# Designing an antibody Fv against Stage III sporulation protein D

The target is Stage III sporulation protein D from the Terrabacteria group, and the sequence used may represent one domain of the protein. The binder is an antibody Fv with a heavy and a light chain. All structures and binding outcomes here are computer predictions, and none comes from a measurement.

Target sequence: MRTSIVNRVLNEAYYIITTHKTIRQIAKVFNVSKSTVHKDLHERLLEIDKNLYMEVDKILKHHIEVRHLRGGEATKKKYLKLK

Starting design: VH: QVQLVQSGAEVKKPGSSVKVSCKASGGTFSNLTISWVRQAPGQGLEWMGWIIPRVNIVNYAQKFQGRVIITADESSNTAYMELNSLKSEDTAVYYCAKIEVDDDDDKKPSYSYFLDIWGQGTMVTVSS VL: DIVLTQTPLSLPVSLGDQASISCRSSQSLQDPSGNNQLHWYLQKPGQSPKLLIYKASERFSGVPDRFSGSGSGTDFTLKISRVEAEDLGVYFCSQNLQVWLYTFGAGTKLELK

Predicted starting complex, target first:
Amino acid sequence: MRTSIVNRVLNEAYYIITTHKTIRQIAKVFNVSKSTVHKDLHERLLEIDKNLYMEVDKILKHHIEVRHLRGGEATKKKYLKLK
Amino acid sequence: QVQLVQSGAEVKKPGSSVKVSCKASGGTFSNLTISWVRQAPGQGLEWMGWIIPRVNIVNYAQKFQGRVIITADESSNTAYMELNSLKSEDTAVYYCAKIEVDDDDDKKPSYSYFLDIWGQGTMVTVSS
Amino acid sequence: DIVLTQTPLSLPVSLGDQASISCRSSQSLQDPSGNNQLHWYLQKPGQSPKLLIYKASERFSGVPDRFSGSGSGTDFTLKISRVEAEDLGVYFCSQNLQVWLYTFGAGTKLELK
């Protein structure tokens, strides 16, 4: 795996851990497609750093769980956790 | 506003260890990311590592891998940096600092990490 | 590793002068979104460093408008339009293109002639 890809994957991982942004938001910040971010954080991150992968995976699973809530509910819940 | 207060100055012998504390107040400690930076007398700044206390993820500068241990205790709102096998060149002021993320809305990319709040520094002198 | 080279290492000035400090990077600091991951800190005598400028050109909250940052890629400049006594100290550039890895320049001491 090229160093530039490793660097991008790690930057995405630390960014999501510190900000709890969604894959769509991360794709904007890093100027890549949503499918690229998904591959980075699922397949590539697991190969690079399993501990980071596990923490990122918890956040991504939480995003899936809150999709069944109204957008306002999910945003409010996230805001309260960060406080 | 978050404030970082560090433990007092220490004098150590070569081969010993030092553990510097960094107590946070005025914010939610688990939401902070704490970085450690040192400055030898008359020298520049040298990054040592950082910790995300909420998830207990630590990242060390390569130079310090194997000698530095960074920890956090959420019950006391305190981060710690322990440096082992001290040498005279480890004589420095040790700072903790809060990492801030430029957290703009979805329309404005946010990627930058910078050190916005610094502790007062802890002088560690390593001498025979 | 990314190396930051600051010039000059010492910059003697008179109060009211314009000052200009350079930081050069061994690699481009431009991220995929086009942001430059280069930040400036001031360390006044006997104090801890304080953030002045982030992302090359953005003034941090409470920083006077006489401070301005510019540049992109590998070449960056911090300017002070009119130096005041409170501006004296050591200026450091730093980069975090890789968010898990900070590096700092060696510093530029702004001091009275």

Binder residues carry the prefix H: or L:, and residues without a prefix belong to the target. Numbering runs sequentially along each chain and follows no antibody scheme.

The starting design sits mainly on the helical stretch from Asn7 to Thr19. In CDR-L3, L:Gln98 hydrogen bonds to Asn7, and the backbones of L:Leu97 and L:Val99 hydrogen bond to Asn11. L:Trp100 lies across Asn7, Leu10, Asn11 and Tyr14. In CDR-H2, H:Trp50 packs against Tyr14 and H:Ile52 against Ile17, while H:Arg54 hydrogen bonds to His20 and the backbone of Ile17. H:Val55 and H:Ile57 reach a second helical patch at Leu52 and Glu55.

From CDR-H3, H:Tyr113 rests on Tyr15 and Thr18, H:Val101 touches Thr19, and H:Asp103 forms a salt bridge with Lys21. H:Tyr111 hydrogen bonds to Asn11 and packs against Val29 and Phe30, a region also contacted by H:Pro109 and by L:Pro32 and L:Ser33 of CDR-L1.

Each variant is compared with the parent sequence, meaning the best design up to that point.

1. H:serine 110 to aspartate, in CDR-H3, is predicted to be strongly deleterious. The serine only grazes Tyr15 and Val29, and with aspartate the complex can no longer be modelled with confidence. A carboxylate is costly to remove from water, so placing one beside these largely nonpolar side chains may be the problem, although there are no reliable new contacts to confirm it. The starting design remains the parent.

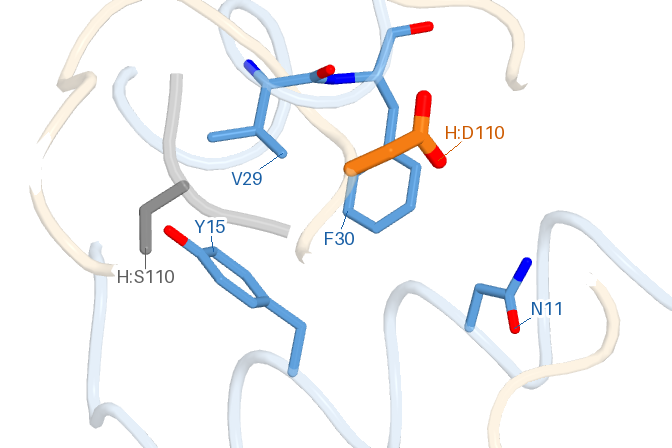
H:serine 110 to aspartate is laid onto the earlier design's pose near Asn11, Tyr15, Val29 and Phe30, with the old side chain gray, the new one orange and target residues blue. Here and below, any dashes link polar atoms that lie close in one sampled model; the discussion ignores those that don't recur across predictions.

2. With L:valine 99 to isoleucine, in CDR-L3, predicted affinity is much higher. Isoleucine keeps the backbone hydrogen bond to Asn11 and the packing against Asn11 and Tyr14, and it also reaches Tyr15. Elsewhere, H:Val101 loses its packing on Thr19. Isoleucine is branched like valine but one carbon longer, so it probably fills spare room beside the tyrosines without disturbing the loop. This variant becomes the parent sequence.

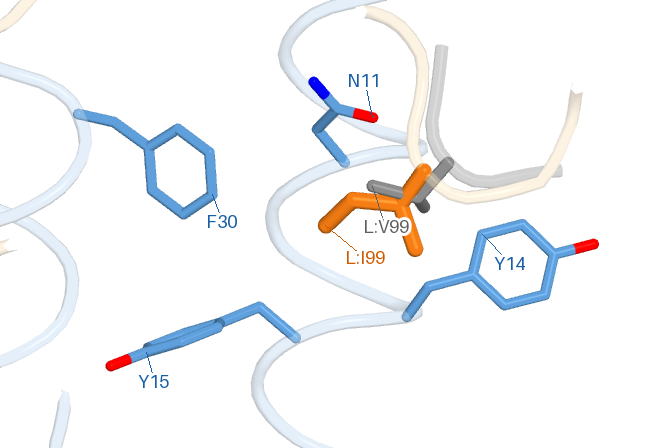
L:valine 99 to isoleucine is shown with Asn11, Tyr14, Tyr15 and Phe30.

3. Changing H:proline 53 to valine, in CDR-H2, gives a design predicted to bind more tightly. Neither residue is in steady contact with the target. However, the neighbouring H:Ile52 gains packing against Tyr14 and Ile17, the latter also seen in the starting design, and H:Asp103 now packs against Lys21. Proline restricts the backbone, so replacing it may let the loop settle more closely onto the helix. The mutation is carried forward.

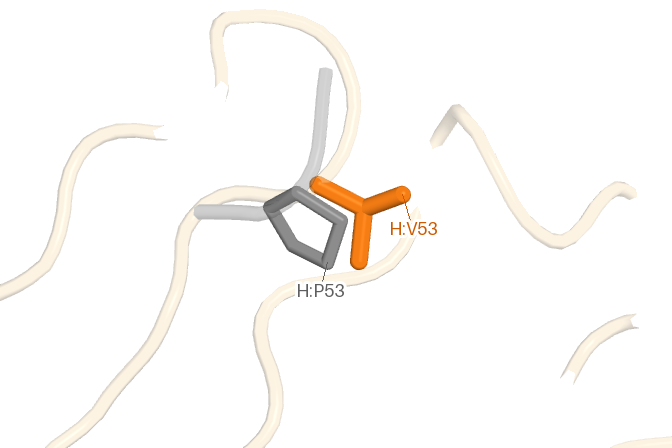
H:proline 53 to valine is shown, with no target residue near enough to be drawn.

4. H:glutamate 100 to histidine, in CDR-H3, leaves predicted binding weaker. Position 100 makes no steady target contact before or after, but the interface shifts around it. H:Val101 gains packing against Thr18 and Thr19, while H:Asp103 loses both its salt bridge and its packing with Lys21, and L:Gln98 loses its hydrogen bond to Asn7. The lost polar interactions plausibly outweigh the added packing in this background. The parent is unchanged.

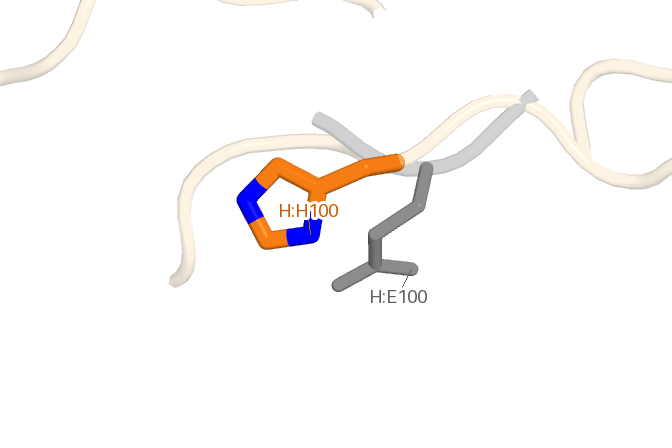
H:glutamate 100 to histidine is shown, with no target residue within drawing range.

5. H:valine 101 to isoleucine, at the next position in CDR-H3, is predicted to be neutral. Valine only brushes Thr18 and Thr19, whereas the longer isoleucine packs against both. Meanwhile, the backbone hydrogen bond between L:Pro32 and Asn31 disappears. The gain and loss may cancel, or these small, partly polar threonines may offer little reward for extra hydrocarbon. The parent keeps its valine.

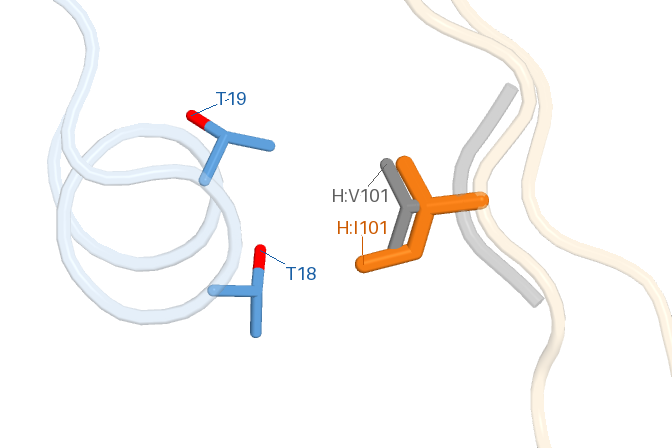
H:valine 101 to isoleucine is shown beside Thr18 and Thr19.

6. After mutation of H:tyrosine 113 to asparagine, in CDR-H3, predicted affinity is far lower. The tyrosine packs against Tyr15 and Thr18 and hydrogen bonds to Thr18, but asparagine makes no steady contact. Other residues adjust, with H:Val101 meeting Tyr15 and H:Val55 meeting Ile17, yet the Lys21 salt bridge and the packing of H:Ile52 on Tyr14 are among the losses. Asparagine can form hydrogen bonds, but it appears too short to replace a ring that supplies both reach and surface. The tyrosine stays.

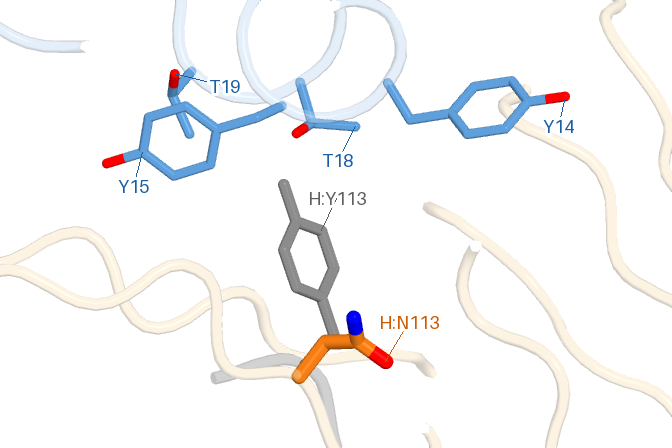
H:tyrosine 113 to asparagine is shown with Tyr14, Tyr15, Thr18 and Thr19.

7. This variant combines H:isoleucine 52 to phenylalanine, H:asparagine 59 to phenylalanine and L:tryptophan 100 to methionine, and it is predicted to bind much more weakly. In CDR-H2, H:Phe52 keeps Tyr14 and Ile17 but misses Thr18, and H:Phe59 does not retain the asparagine's faint contact with Tyr14. In CDR-L3, methionine holds only Leu10, whereas tryptophan also covers Asn7, Asn11 and Tyr14. L:Ile99 loses Tyr15 as well. Removing the broad indole ring is a plausible cause, but the mutations are not tested separately. None is kept.

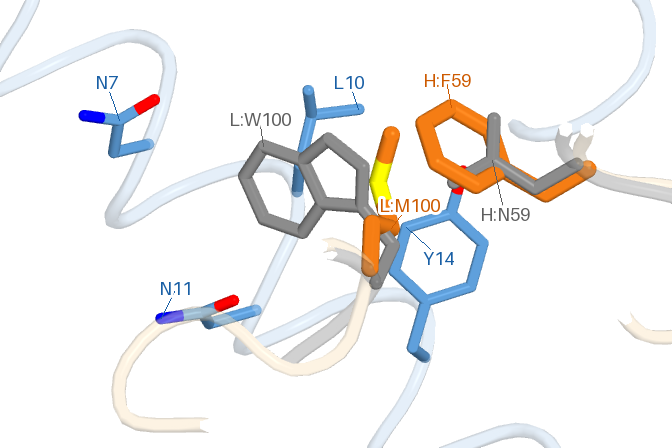
L:tryptophan 100 to methionine and H:asparagine 59 to phenylalanine are shown with Asn7, Leu10, Asn11 and Tyr14.

8. Together, H:asparagine 31 to serine, H:valine 58 to threonine and H:lysine 107 to aspartate are predicted to be tolerated, with binding about the same. H:Asn31, in CDR-H1, hydrogen bonds to the backbone of Lys81 near the target's C-terminus, and serine does not. Positions 58 in CDR-H2 and 107 in CDR-H3 have no steady contact in either design. The light chain also loses hydrogen bonds to Asn7 and Asn31 and packing on Tyr15, so the contacts alone do not explain the even result. The parent is retained.

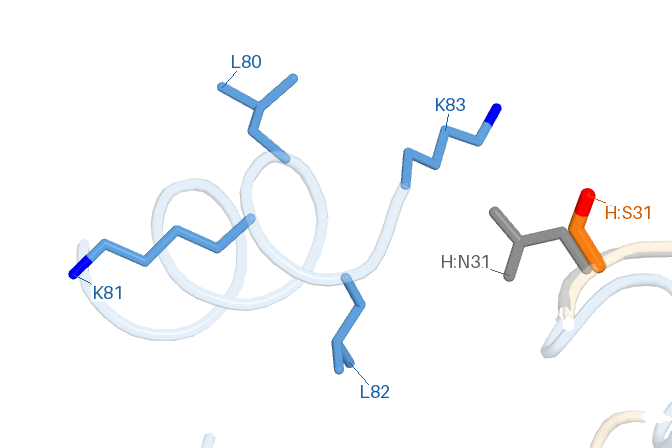
H:asparagine 31 to serine is shown near Leu80, Lys81, Leu82 and Lys83.

9. The combination of H:asparagine 31 to glutamine, H:isoleucine 52 to methionine and H:tyrosine 113 to methionine is predicted to be highly damaging. Glutamine loses the hydrogen bond to Lys81, and H:Met52 holds Tyr14 and Ile17 but not Thr18. H:Met113 still packs against Thr18, without the tyrosine's hydrogen bond or its contact with Tyr15. H:Val55 gains packing on Ile17. The result agrees with variant 6 in suggesting that position 113 needs its ring, though the other mutations may share the blame. The set is discarded.

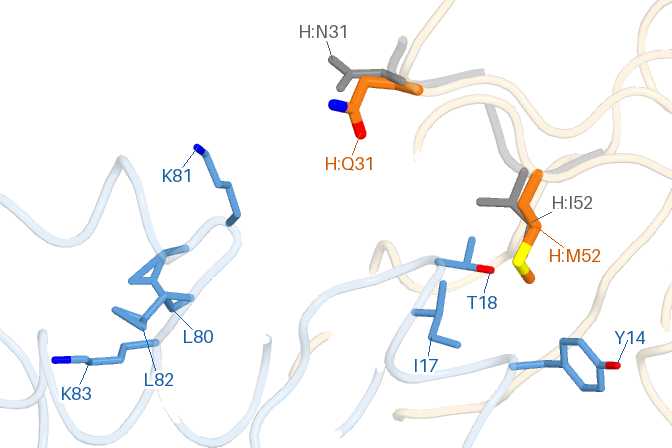
H:isoleucine 52 to methionine and H:asparagine 31 to glutamine are shown with Tyr14, Ile17, Thr18 and target residues Leu80 to Lys83.

10. For H:asparagine 31 to isoleucine alone, predicted affinity is lower. Isoleucine has no polar side-chain group to bond to the Lys81 backbone, and it finds no steady packing in exchange. Variant 8 loses the same bond without an overall penalty, so that loss may not be the whole explanation. A branched hydrophobe may suit this edge position less well than a small polar residue, or the other mutations in variant 8 may compensate. Asparagine remains in the parent.

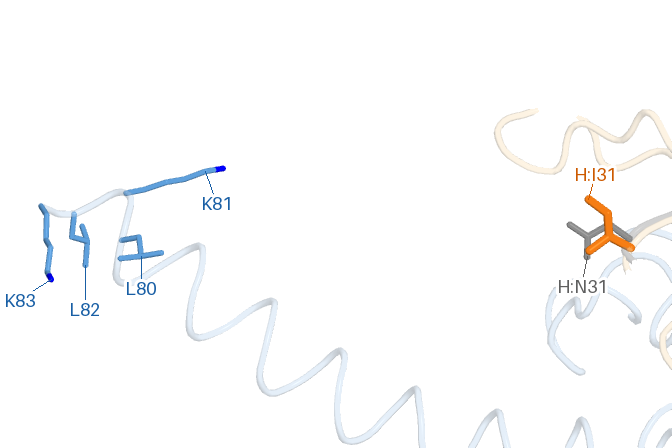
H:asparagine 31 to isoleucine is shown near Leu80, Lys81, Leu82 and Lys83.

11. With H:tryptophan 50 to phenylalanine, H:arginine 54 to glutamate and L:proline 32 to glutamate, predicted binding is far weaker. In the parent, H:Trp50 packs against Tyr14, H:Arg54 against Leu82, and L:Pro32 against Phe30, with a backbone hydrogen bond to Asn31. The variant has no reliably predicted binding arrangement. It shrinks an aromatic ring, reverses a charge and puts a carboxylate where proline met a nonpolar surface, and any of these could contribute. The parent stands.

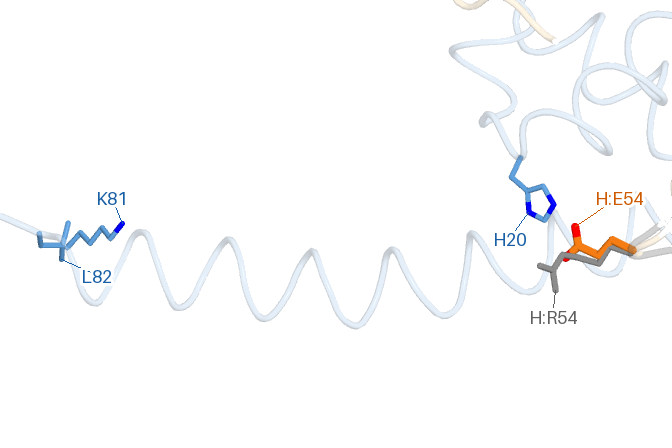
H:arginine 54 to glutamate is shown with His20, Lys81 and Leu82.

12. H:glutamate 100 to histidine and H:valine 101 to isoleucine, joined by L:glutamate 58 to asparagine in CDR-L2, are predicted to be beneficial as a set. H:Ile101 packs against Thr18, which valine only grazes, while L:Ile99 loses its packing on Tyr14. Neither H:100 nor L:58 has a steady target contact before or after. Unlike in variant 4, the Lys21 salt bridge survives. The contacts do not readily explain the gain. Individually, the histidine is predicted to be deleterious and the isoleucine neutral, and the asparagine is never tested alone, so credit belongs to the combination. All three enter the parent sequence.

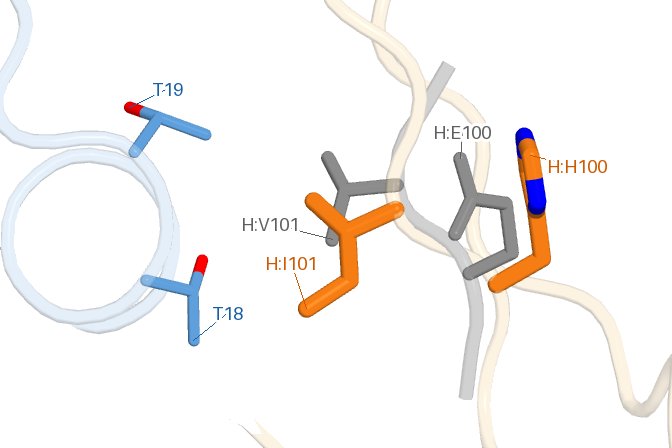
H:valine 101 to isoleucine and H:glutamate 100 to histidine are shown with Thr18 and Thr19.

13. Mutating H:tyrosine 111 to phenylalanine, in CDR-H3, makes predicted affinity much lower. Phenylalanine keeps the packing against Tyr15 and Phe30 and adds Asn11 and Val29, and H:Thr33 gains a hydrogen bond to Tyr14. Against this, H:Arg54 loses its hydrogen bond to His20, H:Ile52 loses Thr18, and H:Pro109 loses Lys28. The local contacts do not account for so large a drop. Since only a hydroxyl is removed, that group may help position the Fv, although the Asn11 hydrogen bond of the starting design is not evident in this parent. The tyrosine is kept.

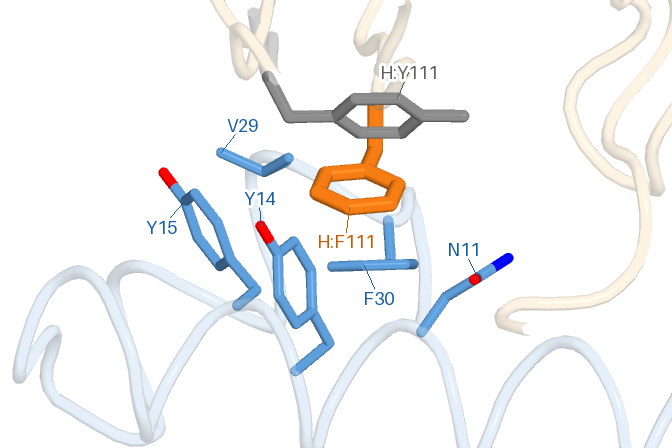
H:tyrosine 111 to phenylalanine is shown with Asn11, Tyr14, Tyr15, Val29 and Phe30.

14. H:arginine 54 to asparagine, in CDR-H2, is predicted to bind much more weakly than the parent. The arginine hydrogen bonds to His20, in the loop just beyond the main helix, and without it no dependable model of the complex emerges. Variant 11, with glutamate here among other changes, behaves the same way. Both replacements are shorter and lack the positive charge, so reach, charge or both probably matter. Arginine stays.

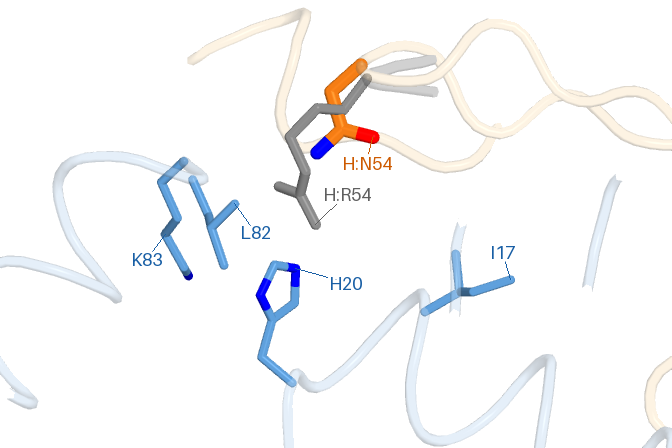
H:arginine 54 to asparagine is laid onto the earlier design's pose near Ile17, His20, Leu82 and Lys83.

15. With H:threonine 28 to isoleucine, in CDR-H1, predicted affinity is essentially unchanged. Neither side chain makes steady contact with the target, and the rest of the interface is preserved. The added hydrophobic surface apparently has nothing to pack against, and the mutation is not carried forward.

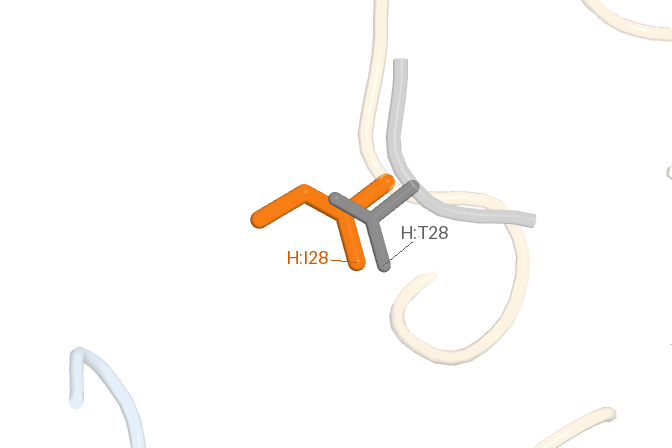
H:threonine 28 to isoleucine is shown, with no target residue close enough to appear.

16. H:tyrosine 113 to tryptophan, in CDR-H3, gives weaker predicted binding. Tryptophan still packs against Thr18, but it trades Tyr15 for Tyr14 and loses the Thr18 hydrogen bond. H:Ile52 loses Tyr14, while L:Ile99 regains it and H:Val55 picks up Ile17. The penalty is smaller than for asparagine in variant 6, although the parents differ. This suggests that an aromatic ring does part of the job, and that tyrosine's shape and hydroxyl complete the fit. The parent is unchanged.

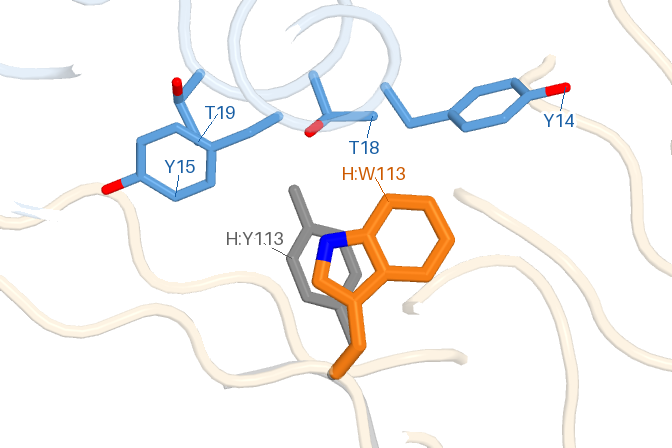
H:tyrosine 113 to tryptophan is shown with Tyr14, Tyr15, Thr18 and Thr19.

The best design overall is variant 12. It carries L:valine 99 to isoleucine, H:proline 53 to valine, H:glutamate 100 to histidine, H:valine 101 to isoleucine and L:glutamate 58 to asparagine. It is predicted to bind far more tightly than the starting design, and its interface is modelled with confidence.

Final design: VH: QVQLVQSGAEVKKPGSSVKVSCKASGGTFSNLTISWVRQAPGQGLEWMGWIIVRVNIVNYAQKFQGRVIITADESSNTAYMELNSLKSEDTAVYYCAKIHIDDDDDKKPSYSYFLDIWGQGTMVTVSS VL: DIVLTQTPLSLPVSLGDQASISCRSSQSLQDPSGNNQLHWYLQKPGQSPKLLIYKASNRFSGVPDRFSGSGSGTDFTLKISRVEAEDLGVYFCSQNLQIWLYTFGAGTKLELK

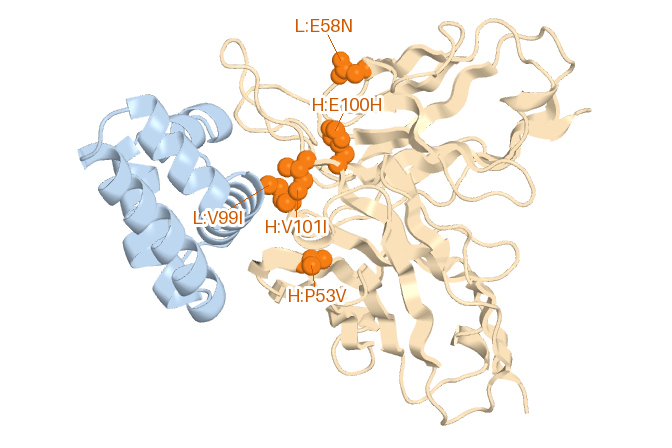
The whole final complex is shown with the target pale blue, the binder pale orange and the side chains that differ from the start as orange spheres.

The predictions favor a binder that covers the helical face formed by Asn11, Tyr14, Tyr15, Ile17 and Thr18 with closely fitted nonpolar and aromatic side chains. The clearest preferences are isoleucine at L:99, tyrosine at H:113 for packing and hydrogen bonding at Thr18, and tyrosine at H:111 beside Tyr15 and Phe30. Tryptophan at L:100 and H:50 and isoleucine at H:52 also carry this surface, though their replacements are tested only in combinations.

Around that core, the favored design has a long, positive arginine at H:54 reaching His20, an aspartate at H:103 paired with Lys21, and CDR-L3 hydrogen bonds to Asn7 and Asn11. Positions without direct contact also count: valine is preferred to proline at H:53, and histidine at H:100 is favored only together with H:Ile101 and L:Asn58.

The predictions argue against aspartate at H:110, isoleucine at H:31, shorter polar or acidic residues at H:54, and replacing either CDR-H3 tyrosine at 111 or 113, even with another aromatic residue.